Side-chain swaps in a nanobody directed at a GspG domain

Target sequence: MSIIGVLAGSTVLISISTNLQRGRDTKRKADLTAIQSALEIYRSDIGAYPAGTGTLSPTYMGTVPTDPKTKQAYAFTPAGTAYILCATLENPAGAYCVSNP

Starting nanobody (VHH) sequence: QVQLQESGGGLVQAGGSLRLSCAASGSTSSIFLMGWYRQAPGKLRELVAAITSGGTTLYADSVKGRFTISRDNAKNTVYLQMNSLKAEDTAVYYCNALSDLDGKINEYWGQGTQVTVSS

Predicted complex (target, then binder):
């Protein structure tokens, strides 16, 4: 039982928590799509993906989004003309990974 | 906490093959990406291959077609099958894993295994 459940009643707090998790997961997926779009523009200009997503700002996207809860950069594993980009989801928990086209 | 143990390195003739293994122990259910990096003397560490928990693979251009990464989910072990080895593949090979622990991404490294390719 979380502290949140004690403060607001279990049924209401579980529903609010689930909706917040789904909202953050939706942002995570949208963030990965936005980063992918910027990565493609970068690759078009440079011929390879960058060593890190931080390189995309400011030229390819104004601010590189981070995880809405932890504020960490999304996990980015580049390999020249390929990459894997992952977010950690909350509901259901687990990694959500996308790769180069 | 995750611990990674590499094995399978050694000396091999050019054109030969080696299979590296990396066994993960500890909090392994949270691992979502495992892979291999290598570092030759005087060079930066570079990605060789990676595999997600879902089976999606990634290869450096220099090894594509020669190396194959695979995983055994039951053993929490990843393998790197290295075929058609070249002198340029000589390096220390490091296993790497990314895990999701309480929403935070953590990175773990093995101690490395030497691969030496002779002519």
């Amino acid at each position: 039982m979380s502290i949140i459940g004690v403060l607001a009643g279990s049924t209401v707090l579980i529903s609010i928590s689930t909706n917040l998790q789904r909202g953050r997961d939706t942002k995570r997926k949208a963030d990965l799509t936005a980063i992918q779009s910027a990565l493609e523009i970068y690759r078009s200009d440079i011929g390879a993906y960058p060593a890190g997503t931080g390189t995309l700002s400011p030229t390819y996207m104004g601010t590189v989004p981070t995880d809405p809860k932890t504020k960490q950069a999304y996990a980015f594993t580049p390999a020249g003309t390929a990459y894997i980009l992952c977010a950690t989801l909350e509901n259901p928990a687990g990694a959500y990974c996308v790769s180069n086209p | 906490q995750v611990q990674l143990q590499e094995s399978g390195g050694g000396l091999v003739q050019a054109g030969g093959s080696l299979r590296l293994s990396c066994a993960a122990s500890g909090s392994t259910s949270s691992i979502f990406l495992m892979g291999w990096y290598r570092q030759a003397p005087g060079k930066l560490r570079e990605l060789v291959a990676a595999i997600t928990s879902g089976g999606t693979t990634l290869y450096a251009d220099s090894v594509k077609g020669r190396f194959t990464i695979s995983r055994d989910n039951a053993k929490n072990t990843v393998y790197l099958q290295m075929n058609s080895l070249k002198a340029e593949d000589t390096a220390v090979y490091y296993c790497n894993a990314l895990s999701d622990l309480d929403g935070k991404i953590n990175e773990y490294w093995g101690q490395g295994t030497q691969v030496t390719v002779s002519s």

The target was a type II secretion system protein from Candidatus Amesbacteria containing a GspG C-terminal domain, and the site consisted mainly of strands and their adjoining loops. Both chains are numbered sequentially, without an antibody numbering scheme. All structures and binding outcomes were computational estimates, and none was measured.

In the starting model, binder CDR1 residue F32 lay against target A75, C86 and A95, and L33 against T77. Binder framework residue L47 met target T77 and A79, while D61 hydrogen-bonded to T81. From CDR2, T52 rested on target I84 and C97, and L58 spanned T77, A79, A82, Y83 and I84. From CDR3, D100 and I105 both touched target T88, and the I105 backbone hydrogen-bonded to Q72. Each round made one swap in the running best, initially the starting design.

With I105Y in CDR3, the binder was predicted to grip the target worse in round 1. The tyrosine kept the backbone hydrogen bond to target Q72 but left T88 for Y74 and A75, and binder D100 gained a hydrogen bond to T88. These contacts did not clearly explain the decline, although the ring may have fitted less well than isoleucine. I105 was retained.

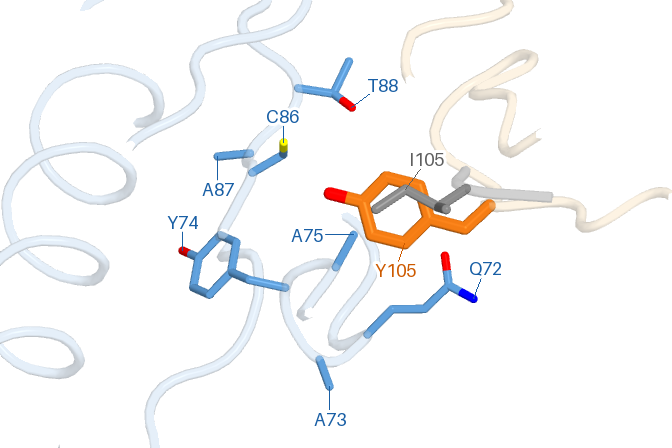
I105Y near target Q72, Y74, A75 and T88, with the old side chain in gray, the new one in orange and target residues in blue. Throughout, dashed lines are the polar contacts of just the one model drawn; the text counts only contacts that most of the models share.

With the running best as the baseline, Y59K in CDR2 sharply lowered predicted affinity in round 2. The tyrosine had only grazed target A79, yet the lysine variant could not be placed reliably on the target. So faint a contact could not account for the loss, and the ring may instead have supported the nanobody's own structure. The swap was discarded.

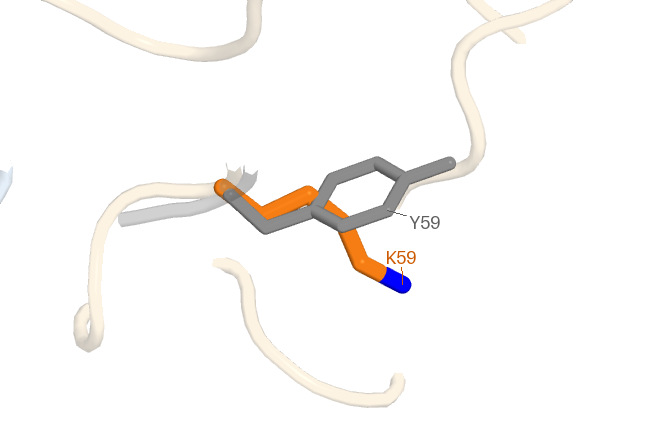
Y59K, with no target residue close enough to be drawn.

Round 3 tested D100A in CDR3, and predicted binding improved over the running best. Alanine lay against target T88, as aspartate had. A carboxylate is costly to shield from water unless it finds polar partners, so a methyl group plausibly kept the contact at a lower price. The D100A design became the running best.

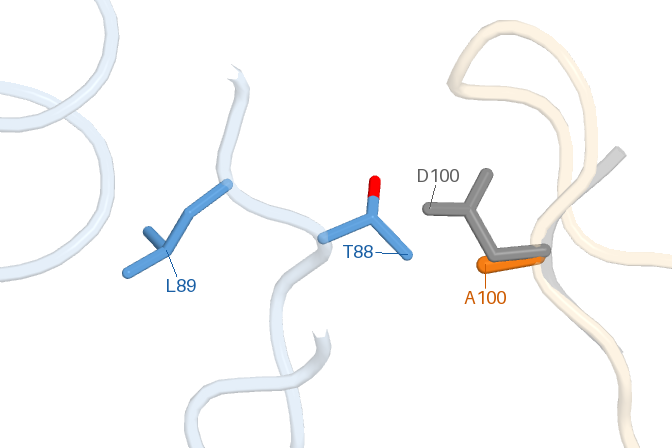
D100A beside target T88 and L89.

The T52M variant of round 4 was expected to bind far less tightly than the running best. In CDR2, threonine had sat against target I84 and C97, whereas methionine left no dependable model of the complex. Although methionine suits nonpolar surfaces, it was probably too long for a space that a short, branched residue already filled. T52 was kept.

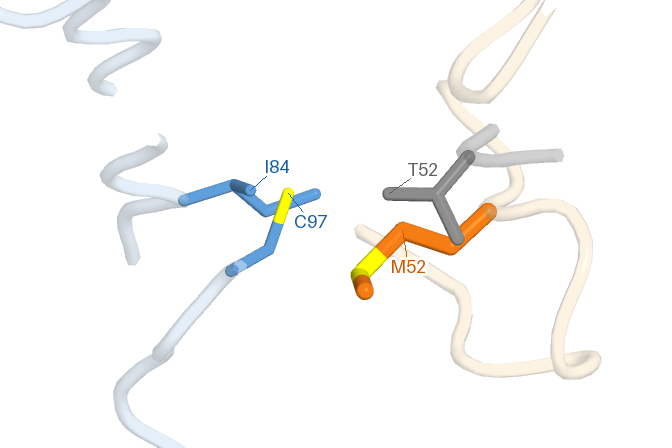
T52M beside target I84 and C97.

With L58R in round 5, the binder's modelled grip was much weaker. This CDR2 leucine had covered the largely nonpolar patch formed by target T77, A79, A82, Y83 and I84, and no trustworthy binding arrangement emerged with arginine. A long, charged side chain was presumably ill suited to that surface, and the swap was dropped.

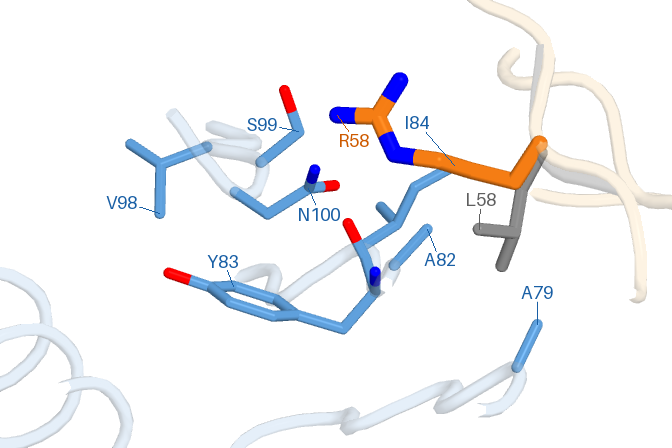
L58R laid onto the earlier design's pose, near target A79, A82, Y83 and I84.

Relative to the running best, L58I raised predicted affinity in round 6. Isoleucine kept the contacts with target T77, A82, Y83 and I84 and gave up A79, while binder D61 settled against target T81. The swap preserved size and hydrophobicity, so any advantage probably came from a small adjustment in fit. It was carried forward alongside D100A.

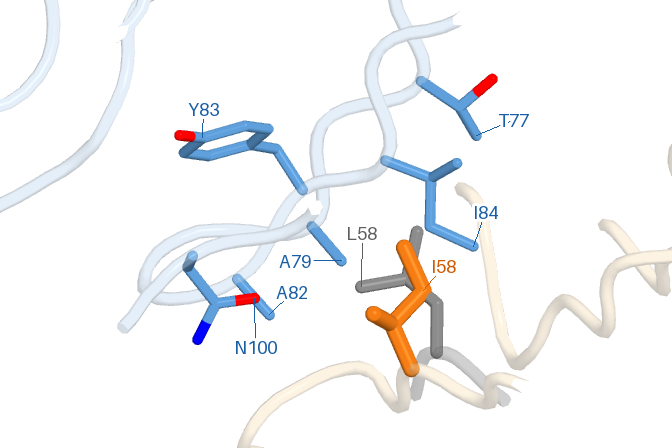
L58I among target T77, A79, A82, Y83 and I84.

Round 7 introduced Y59I, and computed binding deteriorated versus the running best. Tyrosine had brushed target A79 and A82, and isoleucine brushed only A79. These marginal contacts explained little, but the result suggested that hydrophobicity alone could not replace the aromatic ring. Y59 stayed.

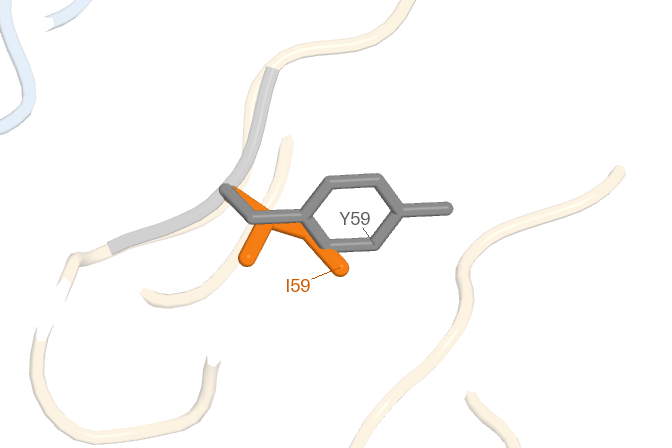
Y59I, with no target residue within drawing range.

In round 8, the I58T variant was predicted to bind much less tightly than the running best. Isoleucine had rested on target T77, A82, Y83 and I84, but the threonine variant had no reliable docked position. Threonine branches like isoleucine but is smaller and bears a hydroxyl, which suggested that the patch needed nonpolar bulk. I58 was retained.

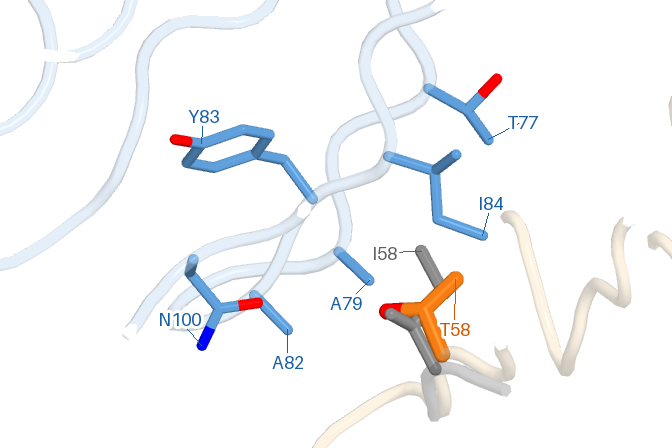
I58T near target T77, A82, Y83 and I84.

With G103N in CDR3, the binder was expected to grip the target better in round 9. Glycine had made only glancing contact with target T70, Q72 and T88. Asparagine lay along target K69 and hydrogen-bonded to K69, T88 and the backbones of T88 and L89, and its own backbone also bonded to T88. An amide can both donate and accept hydrogen bonds, which probably suited this polar edge of the site. G103N joined D100A/L58I in the running best.

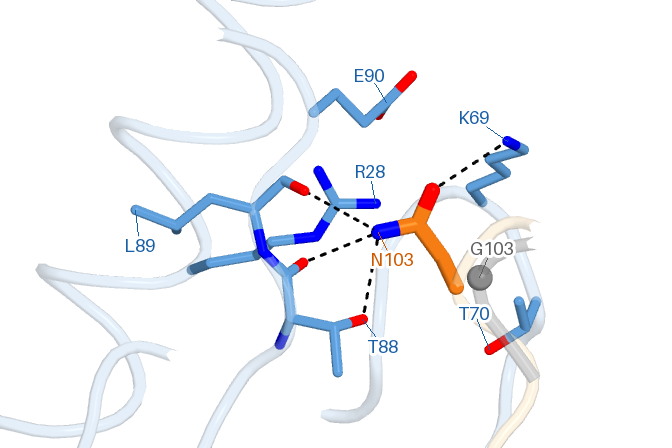
G103N among target K69, T70, T88, L89 and E90.

Against that baseline, D102E in CDR3 left predicted affinity about level in round 10. Both residues hydrogen-bonded to target K69 through the binder's backbone, an interaction that a longer acidic side chain need not disturb. The swap was not adopted.

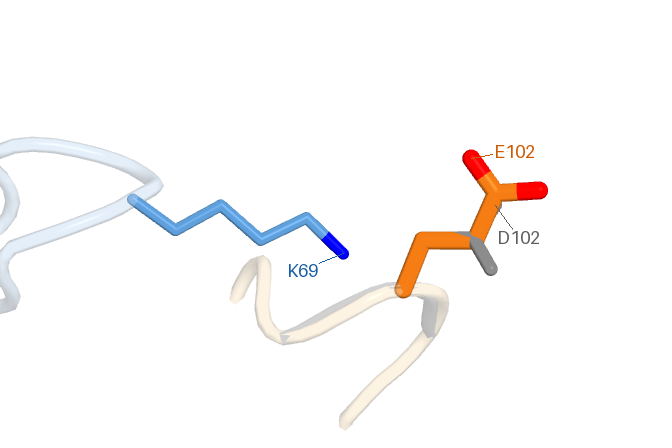
D102E beside target K69.

Round 11 tested A50Y in CDR2, and predicted binding fell far below that of the running best. Alanine had been just within reach of target T77 and I84, and with tyrosine the complex could not be modelled with confidence. The light contact probably marked a narrow gap with no room for a ring. A50 was kept.

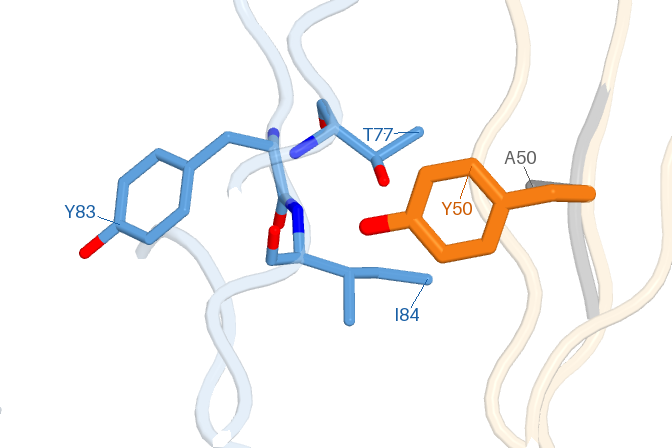
A50Y laid onto the earlier design's pose, near target T77, Y83 and I84.

The A100R variant of round 12 was expected to bind far less tightly than the running best. Arginine kept alanine's contact with target T88, reached A93 and G94, and hydrogen-bonded to the L89 backbone. However, binder N103 lost both its hydrogen bond and its packing with target K69. The added contacts apparently did not repay that disruption or the cost of confining a large charged group, so A100 remained.

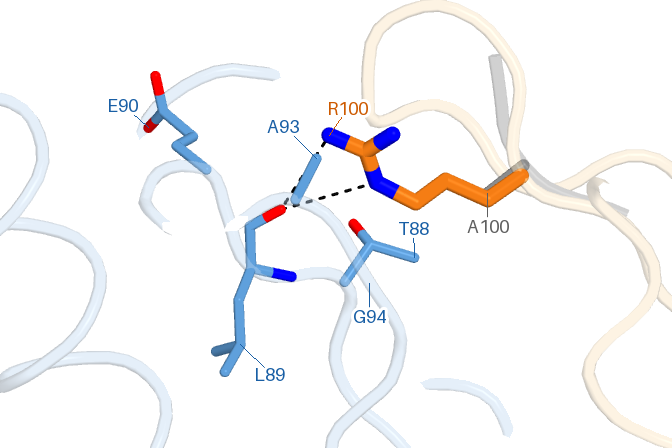
A100R near target T88, L89, A93 and G94.

With the reversion I58L in round 13, the binder was predicted to grip the target about the same. Leucine regained target A79 while keeping the rest of the patch, and binder L33 lost contact with target I84. The earlier advantage of isoleucine was thus not evident in this background, which now included N103, and either isomer seemed suitable. I58 stayed in the running best.

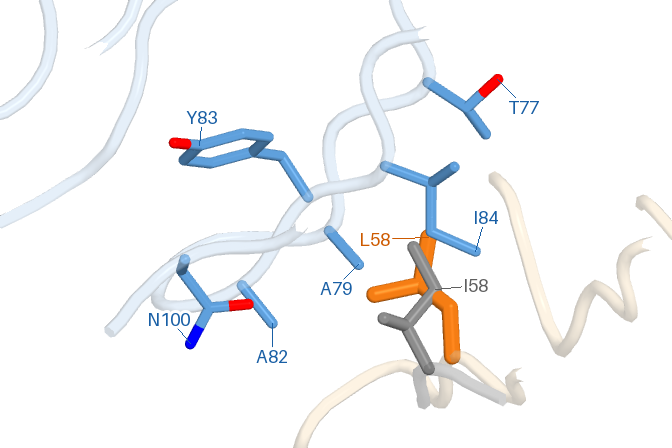
I58L among target T77, A79, A82, Y83 and I84.

Compared with the running best, D102R kept predicted affinity near baseline in round 14. The backbone hydrogen bond to target K69 gave way to slight contact with K69 and T70. Because reversing the charge changed so little, neither the acid nor that bond appeared essential. D102 was retained.

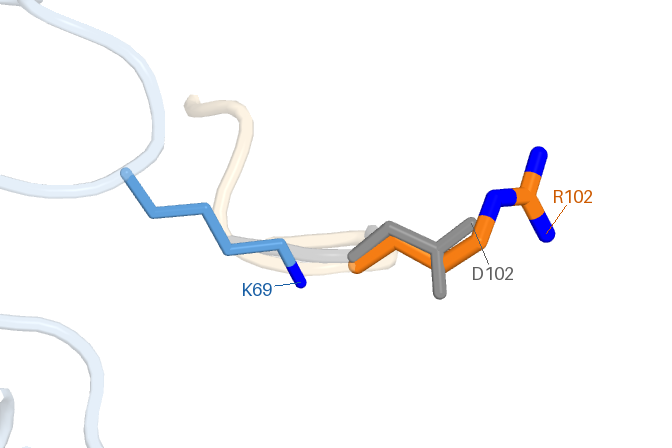
D102R beside target K69.

Round 15 tested Y59F, and computed binding held steady versus the running best. Phenylalanine skimmed target A79 and A82 just as tyrosine had. Taken with the lysine and isoleucine results, this implied that the ring mattered and the hydroxyl did not. The running best was unchanged.

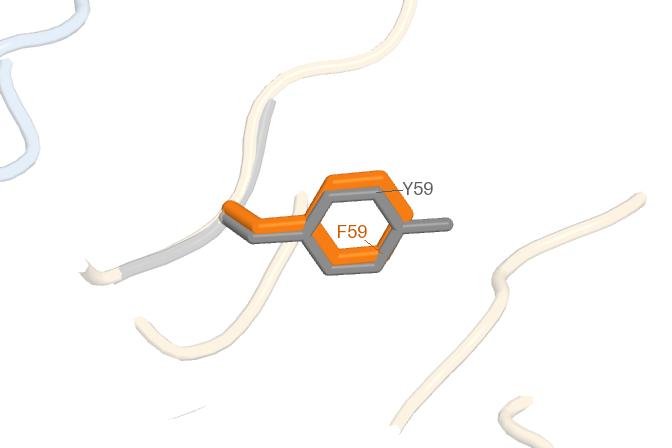
Y59F, with no target residue near enough to be shown.

In round 16, the D102P variant was predicted to bind much less tightly than the running best. Proline lost the backbone hydrogen bond to target K69 and made no lasting target contact. Binder N103 also lost hydrogen bonds to target T88 and its backbone, and binder F32 came away from target A75. Since arginine had been tolerated without the K69 bond, the likelier cause was that proline's constrained backbone reshaped CDR3. The swap was rejected.

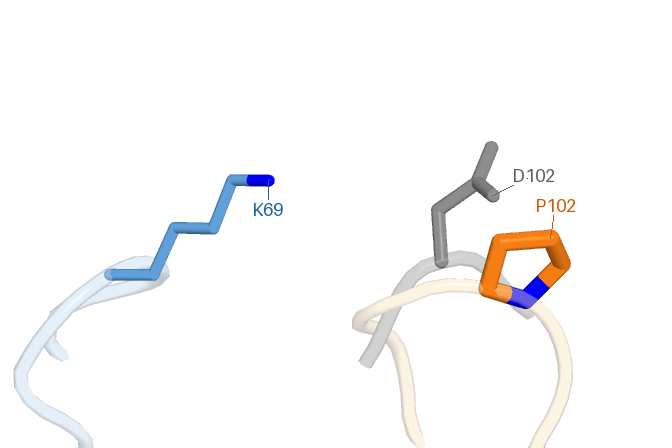
D102P beside target K69.

With N103D in round 17, the binder's predicted grip was far weaker. Aspartate still lay against target K69 and formed a salt bridge with it, but the hydrogen bonds to T88 and L89 disappeared, and its negative charge sat close to target E90. The salt bridge apparently could not offset that repulsion and the loss of the amide's hydrogen-bond donor. N103 was kept.

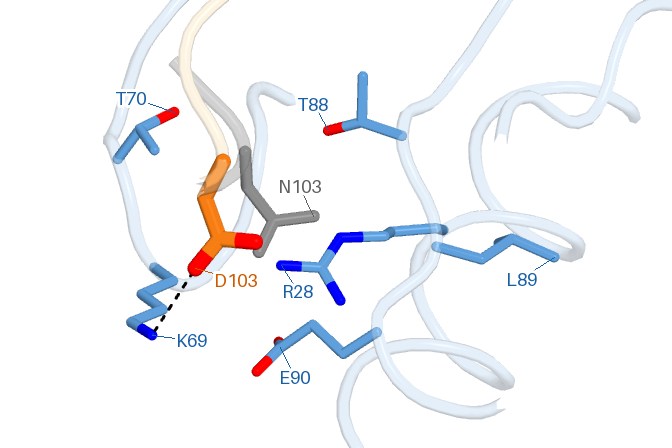
N103D among target K69, T88, L89 and E90.

The best design overall carried L58I/D100A/G103N. It was predicted to bind far better than the starting nanobody, and its interface was modelled with confidence.

Final sequence: QVQLQESGGGLVQAGGSLRLSCAASGSTSSIFLMGWYRQAPGKLRELVAAITSGGTTIYADSVKGRFTISRDNAKNTVYLQMNSLKAEDTAVYYCNALSALDNKINEYWGQGTQVTVSS

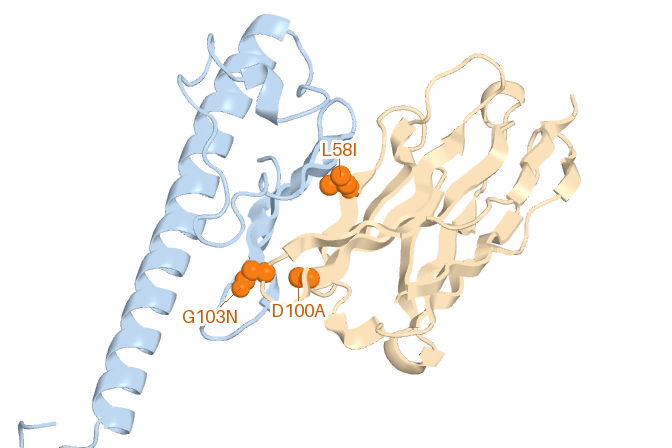
The whole final complex, with the target in pale blue, the binder in pale orange and the side chains that differ from the start as orange spheres.

Taken together, the predictions favored a close, mostly nonpolar fit over the target's strands. Binder position 58 needed isoleucine or leucine against target T77, A82, Y83 and I84, and tolerated neither arginine nor threonine. Nearby, the compact A50 and T52 were preferred to bulkier replacements. Position 59 favored an aromatic ring, tyrosine or phenylalanine, despite its scant target contact. Binder F32, L33, L47 and D61 also carried the modelled interface but were never varied.

In CDR3, the predictions favored a small, uncharged residue at position 100 against target T88, a neutral amide at 103 to bond with target K69, T88 and L89, and isoleucine over tyrosine at 105. Position 102 accepted either charge. The features to avoid were added bulk in tight spaces, charged or polar groups on the nonpolar patch, proline at 102, and an acid at 103 beside target E90.